The starting design is a 63-residue minibinder that lays its first strand alongside a strand of the target, a helix-turn-helix transcriptional regulator from Actinomycetota.

Target sequence: MPTIPDYDAPEILVVSAREQLRAMADDVRSAIISLLRERAFSTQQLARELDMPKGTVGHHVKVLESAGLIHVVRTRQVRAITEKFYGRTAKLFLYEAEDPADARAIGATMLRRAAHESERSPEATGFGQSRASLSKDDAARFERRLKRLQEDFRAAETADGVPYALVTGMYVRPDA

Starting design: SGYFVLDEDGNEGFFPLDDPELLKSLYRHVAAFAERVGADPELAKKALDLIQKHIKEAEEALQ

Here is the predicted structure of the unmutated complex.
Amino acid sequence: MPTIPDYDAPEILVVSAREQLRAMADDVRSAIISLLRERAFSTQQLARELDMPKGTVGHHVKVLESAGLIHVVRTRQVRAITEKFYGRTAKLFLYEAEDPADARAIGATMLRRAAHESERSPEATGFGQSRASLSKDDAARFERRLKRLQEDFRAAETADGVPYALVTGMYVRPDA
Amino acid sequence: SGYFVLDEDGNEGFFPLDDPELLKSLYRHVAAFAERVGADPELAKKALDLIQKHIKEAEEALQ
């Protein structure tokens, strides 16, 4: 059946508000956005998927909705209550981050989610961490190489392939 | 400062505004996505023009 979500969304949303960036920089809200790639969910369904109290998830859903990152895509009447199903407001979000702290927070959220996902992998694959002191020019060259590697990885996509994830991150070490 | 991208396939990354080669990588990401999903040309153009503006600014800053 379809590999697309069971709801429709605009293709691209350009976002410049700091509130939207901060809404994305949270482990729970990042997980909600990720689940909504597959289909629309109600707050109760999200709570079940995340193994979290409905009230807690409801708060996060409201933060995301207020930031314009998700919206109600359909409803269903269940007894006296209207059940709301949420979907993403866009298939691609492009966010401007003026404050480096916001960019670091979003990056850290991505890395934590990737770490949790990798723990559940059916196979062990290569892992690595390297530490070095670099000039600014060398660091920029490595960052460009990492971005090109990510591009090449995505371009190698094939319909019959094994679903891999490739996570990269380079940062200035604190107290170095 | 820079741009963060997150798409429906789960691809994400951060692209600083001061490196034109990294911004070109962002441009290619958004362009490839727009083509793949058959995006509304007006929405795609708006995003790509914004990125191209930043590429030009970054290149000028290096000169």

Binder Gly2, Phe4, Leu6 and Glu8 make backbone hydrogen bonds with target Ala97, Tyr95, Phe93 and Lys91, respectively. The binder's first helix runs past target Arg144, Lys147, Glu151 and Arg154 and rests against Leu92 and Leu94. All structures and binding outcomes here are computed predictions, not measurements.

The variant p.Ser1His+p.Gly2Asn ranks worse than the starting design. Binder Ser1 lies against target Glu98 and Gly2 pairs with target Ala97, whereas their replacements only graze this stretch. The lost backbone hydrogen bond suggests that the end of the strand loosens.

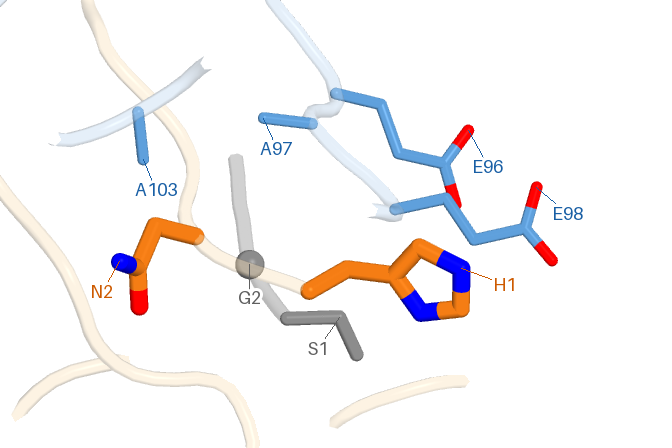
Mutations p.Ser1His+p.Gly2Asn near target Glu96, Ala97 and Glu98, with old side chains gray, new ones orange and target residues blue. Each close-up shows one of several predicted models, with close polar atoms joined by dashes; the text goes by what most predictions agree on, which may be fewer bonds.

With p.Ser25Trp, predicted affinity is far lower. The small serine hydrogen-bonds to target Glu151, while tryptophan leans on target Arg144, Lys147 and Arg148 instead. Binder His29 also loses target Arg154, so the bulky ring probably disturbs how the helix sits.

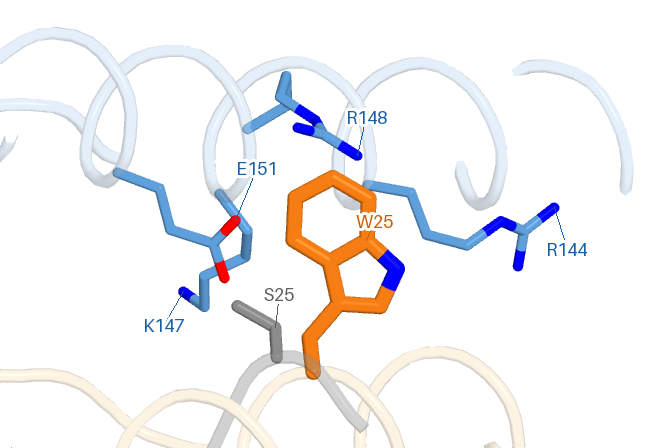
The p.Ser25Trp site with target Arg144, Lys147, Arg148 and Glu151.

The pair p.Glu21Arg+p.Val37Gly is predicted to bind far worse. Binder position 21 stays against target Arg144 but now shares its positive charge, and glycine gives up valine's contact with target Glu11. Repulsion, lost packing and a more flexible helix could all contribute.

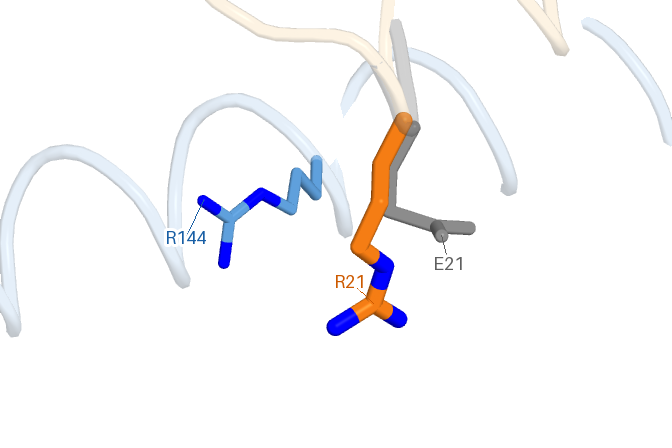
Mutation p.Glu21Arg beside target Arg144.

Combining p.Tyr3Met+p.Phe33Ile lowers predicted affinity. Of tyrosine's contacts with target Leu94, Tyr95 and Glu96, methionine keeps only Leu94. Isoleucine retains target Leu92 but loses the phenyl ring's reach to Lys91. This variant alone cannot show which mutation matters.

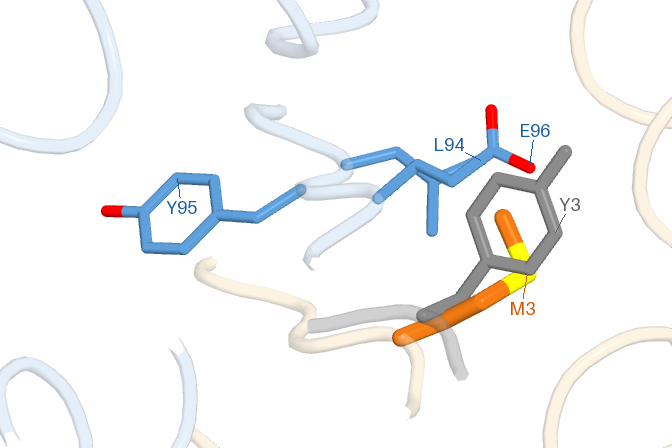
Mutation p.Tyr3Met against target Leu94, Tyr95 and Glu96.

By the model, p.Tyr3Arg+p.Phe4Arg is far less likely to bind. The original rings cover target Leu94, Tyr95, Glu96 and Ile106, and with arginines the binder cannot be placed reliably. Adjacent charges are plausibly a poor match for this largely nonpolar surface.

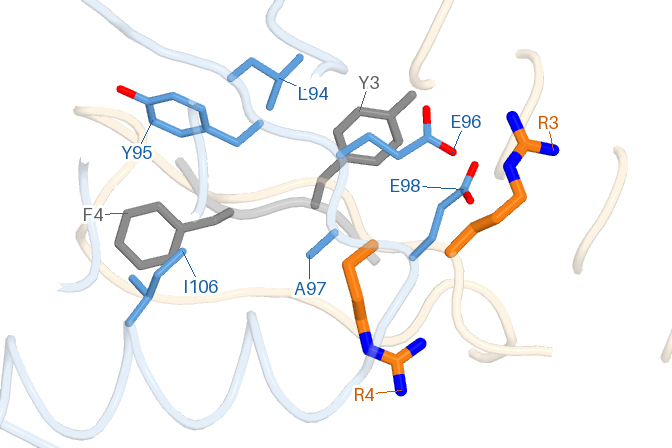
The p.Tyr3Arg+p.Phe4Arg variant laid onto the earlier pose, near target Leu94, Tyr95, Glu96 and Ile106.

The mutation p.Asp40Lys leaves the ranking about the same. Either side chain only brushes target Glu11 from a binder loop, which may be why reversing the charge matters so little.

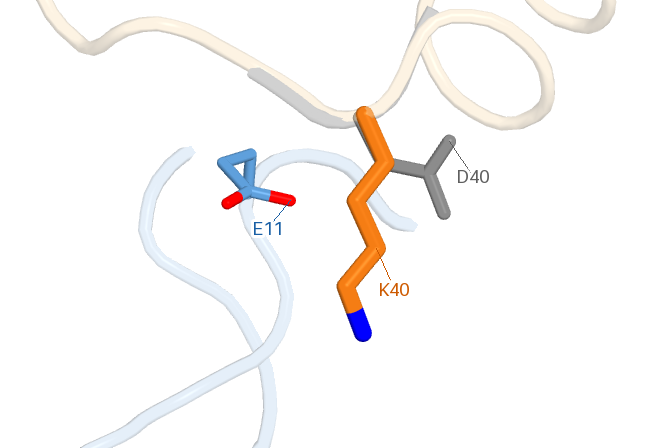
The p.Asp40Lys site near target Glu11.

On its own, p.Ser1His ranks about level with the starting design, which remains the best design so far. Histidine keeps the contact with target Glu98 and adds a hydrogen bond to Glu96, while binder Glu8 loses one to target Arg37. This points to p.Gly2Asn as the likely liability in the earlier pair.

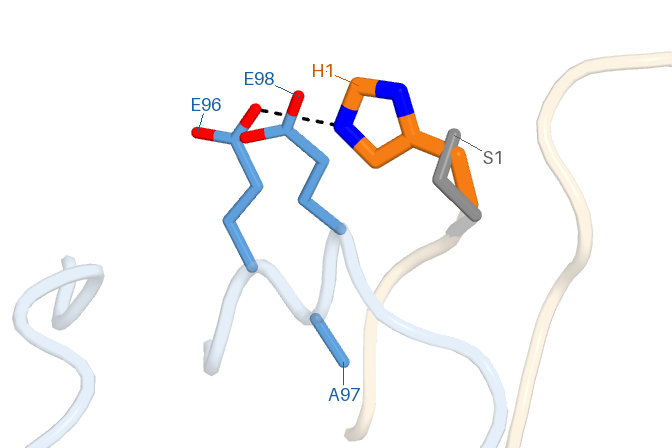
Mutation p.Ser1His with target Glu96, Ala97 and Glu98.

Taken alone, p.Tyr3Met is predicted to bind better and is carried forward. Methionine again touches only target Leu94, but binder Leu50 now meets target Glu96 and binder His54 hydrogen-bonds to it. Removing the ring may let the second helix approach. The result also implicates p.Phe33Ile in the earlier drop.

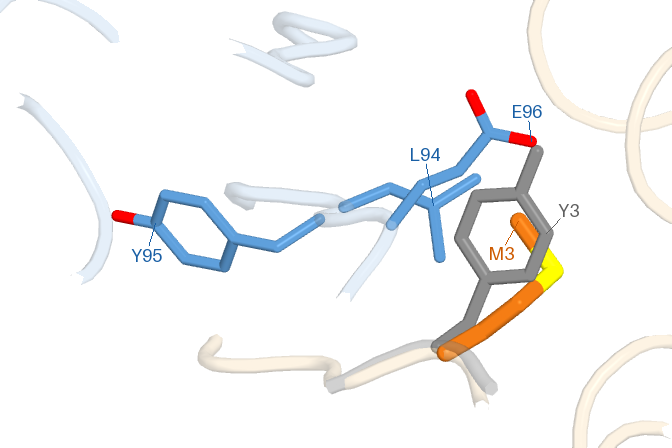
The single mutation p.Tyr3Met beside target Leu94, Tyr95 and Glu96.

Added to this Met3 design, p.His29Arg+p.Phe33Tyr leaves predicted affinity essentially unchanged and is not kept. Tyrosine preserves packing against target Ile12 and Leu92 and hydrogen-bonds to the Glu11 backbone. Arginine, however, puts a positive charge near target Arg154, and binder Arg28 loses its salt bridge to target Glu151. Gains and losses may cancel.

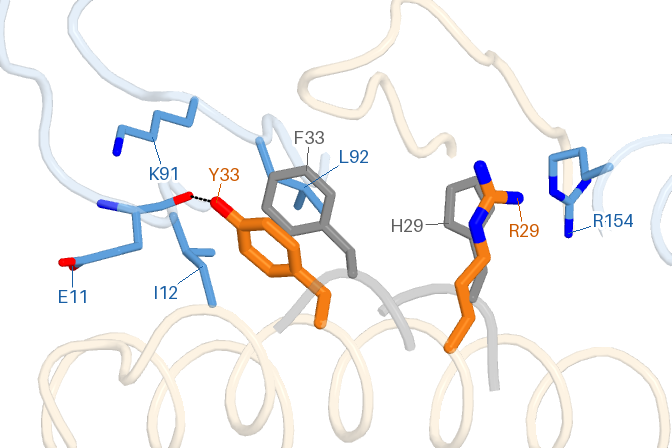
Mutations p.His29Arg+p.Phe33Tyr among target Glu11, Ile12, Lys91, Leu92 and Arg154.

The variant p.Glu21Leu+p.His54Arg ranks about the same as the best design so far and is set aside. Leucine still rests on target Arg144, and arginine replaces histidine's hydrogen bond to target Glu96 with a salt bridge. An acid at binder position 21 therefore seems dispensable, at least in this combination.

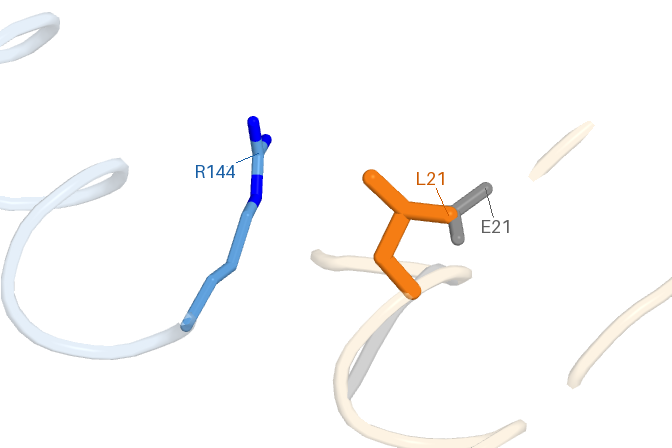
Mutation p.Glu21Leu next to target Arg144.

Predicted affinity falls with p.Asn11Asp+p.Ala39Arg. Binder position 11 stays against target Arg154. Where alanine simply rests on target Glu11, arginine gains a backbone hydrogen bond there and a salt bridge to target Asp8, but also approaches target Lys91. That like charge may outweigh the new bonds.

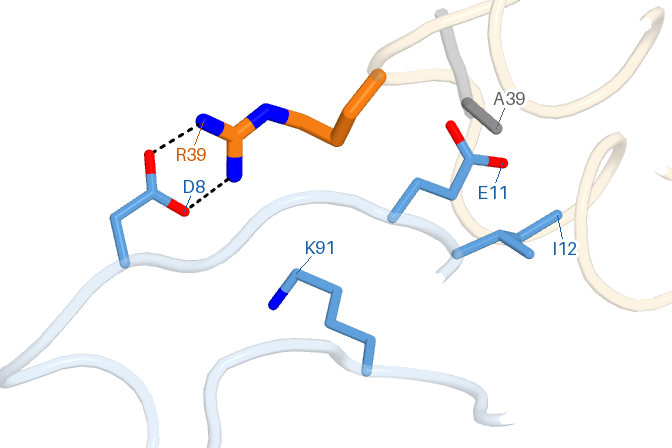
The p.Ala39Arg site with target Asp8, Glu11, Ile12 and Lys91.

The pair p.Met3Tyr+p.Phe4Asn ranks worse. Restored tyrosine reclaims target Glu96 as binder Leu50 and His54 lose it, undoing the earlier gain. Asparagine keeps the backbone pairing with target Tyr95 but lacks phenylalanine's nonpolar contact with Ile106, which may add to the cost.

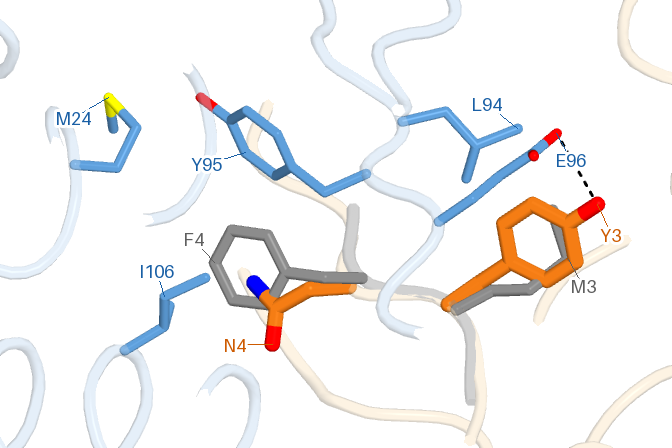
Mutations p.Met3Tyr+p.Phe4Asn near target Leu94, Tyr95, Glu96 and Ile106.

With p.Phe4Asn+p.Leu26Ile, the design is predicted to bind far worse. Asparagine adds a hydrogen bond to target Tyr95 but again loses Ile106, while isoleucine keeps leucine's contact with target Leu94. Lost nonpolar packing is a plausible cause, though a beta-branched residue could also strain the binder's helix.

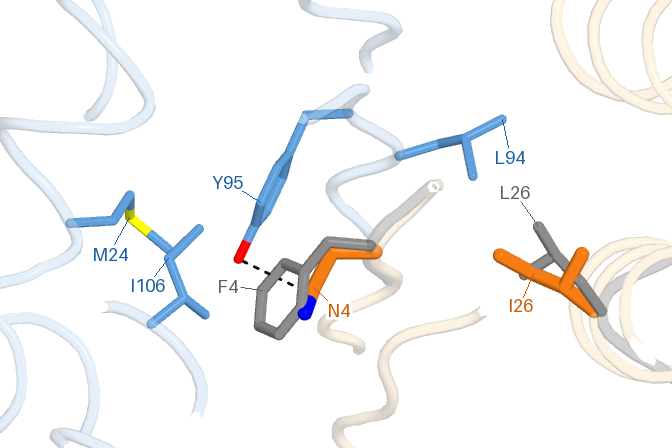
Mutations p.Phe4Asn+p.Leu26Ile with target Leu94, Tyr95 and Ile106.

The variant p.Met3His+p.His29Arg ranks better and becomes the best design so far. The binder's strand slips by one residue: His3 takes over from Gly2 in pairing with target Ala97, and Val5 replaces Phe4 opposite target Tyr95. Because side chains alternate along a strand, they also change partners. Binder position 3 leaves target Leu94 for Ala103, and binder Phe4 now covers target Leu94 and Glu96. Binder Arg29 lies against target Arg154 despite their like charges. The new register may explain the gain, but neither mutation is tested alone.

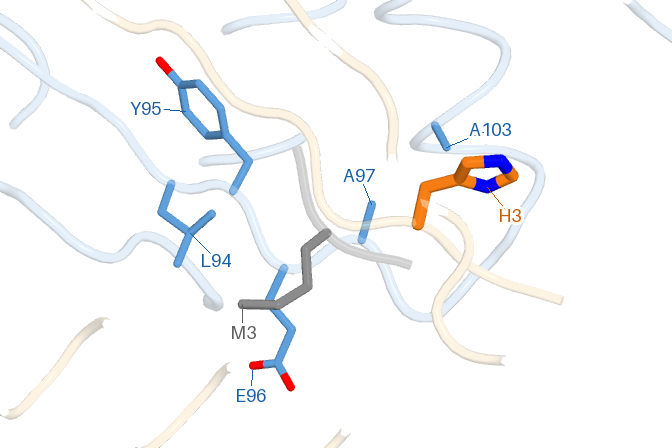
Mutation p.Met3His beside target Leu94 through Ala97 and Ala103.

On that background, p.Glu8Val+p.Leu22Ala has higher predicted affinity, and both mutations are kept. Valine retains target Leu92 but gives up glutamate's salt bridge to Arg154. Alanine all but withdraws from leucine's site on target Glu143, Arg144 and Lys147, while binder Val5 gains target Ile106. The contacts, mostly losses, do not readily explain the result, though valine's preference for strands may help.

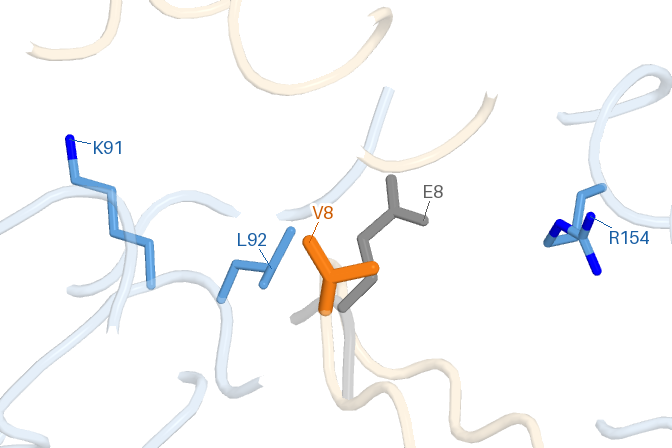
The p.Glu8Val site with target Lys91, Leu92 and Arg154.

By the model, p.Ala44Met+p.Leu50Phe is less likely to bind than the best design so far. Binder position 44 still only skims target Ile12, and phenylalanine keeps target Glu96 while reaching Val14. These contacts offer no clear cause, but the larger side chains may crowd the binder's own fold.

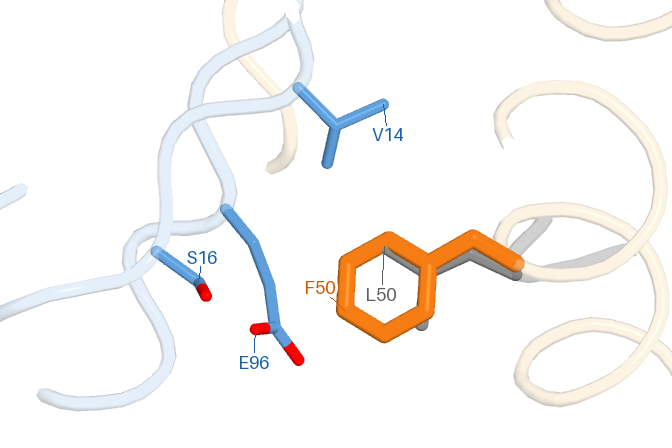
Mutation p.Leu50Phe near target Val14, Ser16 and Glu96.

The combination p.Asp7Met+p.Arg29Leu ranks far worse. In the shifted register, binder Asp7 forms salt bridges with target Arg37 and Arg88. Methionine keeps the backbone bond to target Phe93 but trades those bridges for packing against Met24 and Tyr95, and leucine scarcely reaches target Arg154. Lost charge pairing is a likely contributor, although the two effects are not separated.

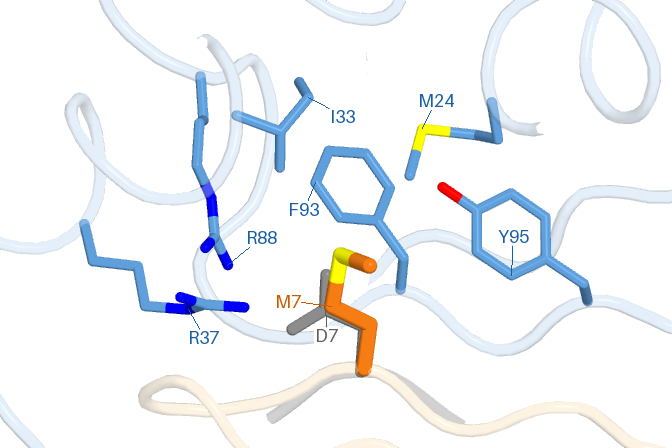
Mutation p.Asp7Met among target Met24, Arg37, Arg88, Phe93 and Tyr95.

For p.Phe4Asp+p.Ala34Leu, predicted affinity is far lower. No dependable pose emerges. Aspartate would put a negative charge where the ring covers target Leu94 and the acidic Glu96, while leucine adds bulk where alanine only grazes target Ile12. Either could unseat the binder.

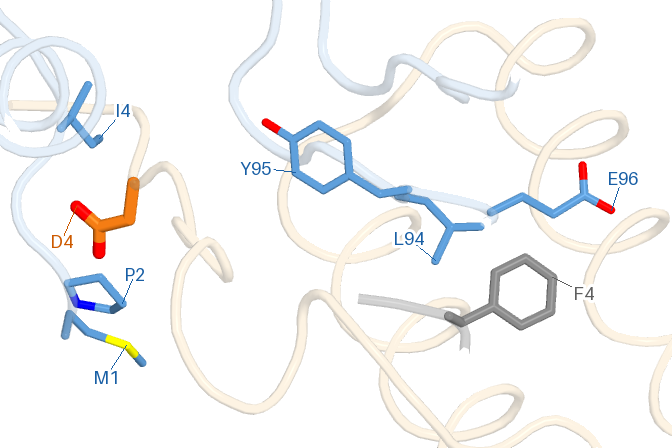
Mutation p.Phe4Asp, with the variant laid onto the earlier pose, near target Leu94, Tyr95 and Glu96.

The best design overall carries p.Tyr3His+p.Glu8Val+p.Leu22Ala+p.His29Arg relative to the start. It ranks far better than the starting design, and its interface is predicted with confidence.

Final design: SGHFVLDVDGNEGFFPLDDPEALKSLYRRVAAFAERVGADPELAKKALDLIQKHIKEAEEALQ

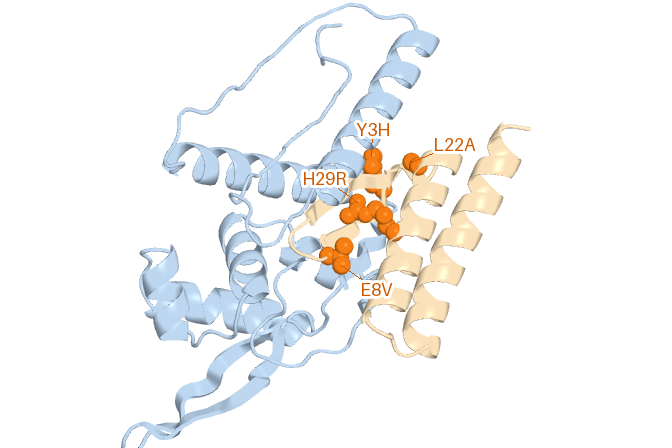
The whole final complex, with the target pale blue, the binder pale orange and side chains that differ from the start as orange spheres.

The predictions favor a binder that pairs a strand with the target's, with binder positions 3, 5 and 7 opposite target Ala97, Tyr95 and Phe93. In that register, binder His3 meets target Ala103, nonpolar Val5 meets target Ile106, and acidic Asp7 joins target Arg37 and Arg88. Nonpolar cover is also favored for target Leu94, from binder Phe4, Leu26 and Ile51, and for target Leu92, from binder Leu6, Val8 and an aromatic residue at 33. Around this core, a small hydrogen-bonding residue at binder position 25 suits target Glu151, and histidine or arginine at 54 suits target Glu96.

The predictions argue against polar or charged replacements for binder Phe4, loss of the acid at 7, asparagine at 2, isoleucine at 33 and arginine at 21 or 39, although each of these comes with a second mutation. Tryptophan at 25 is disfavored on its own. Added bulk or an extra salt bridge does not reliably raise predicted affinity, so each side chain is best judged in the strand register the binder is modelled to adopt.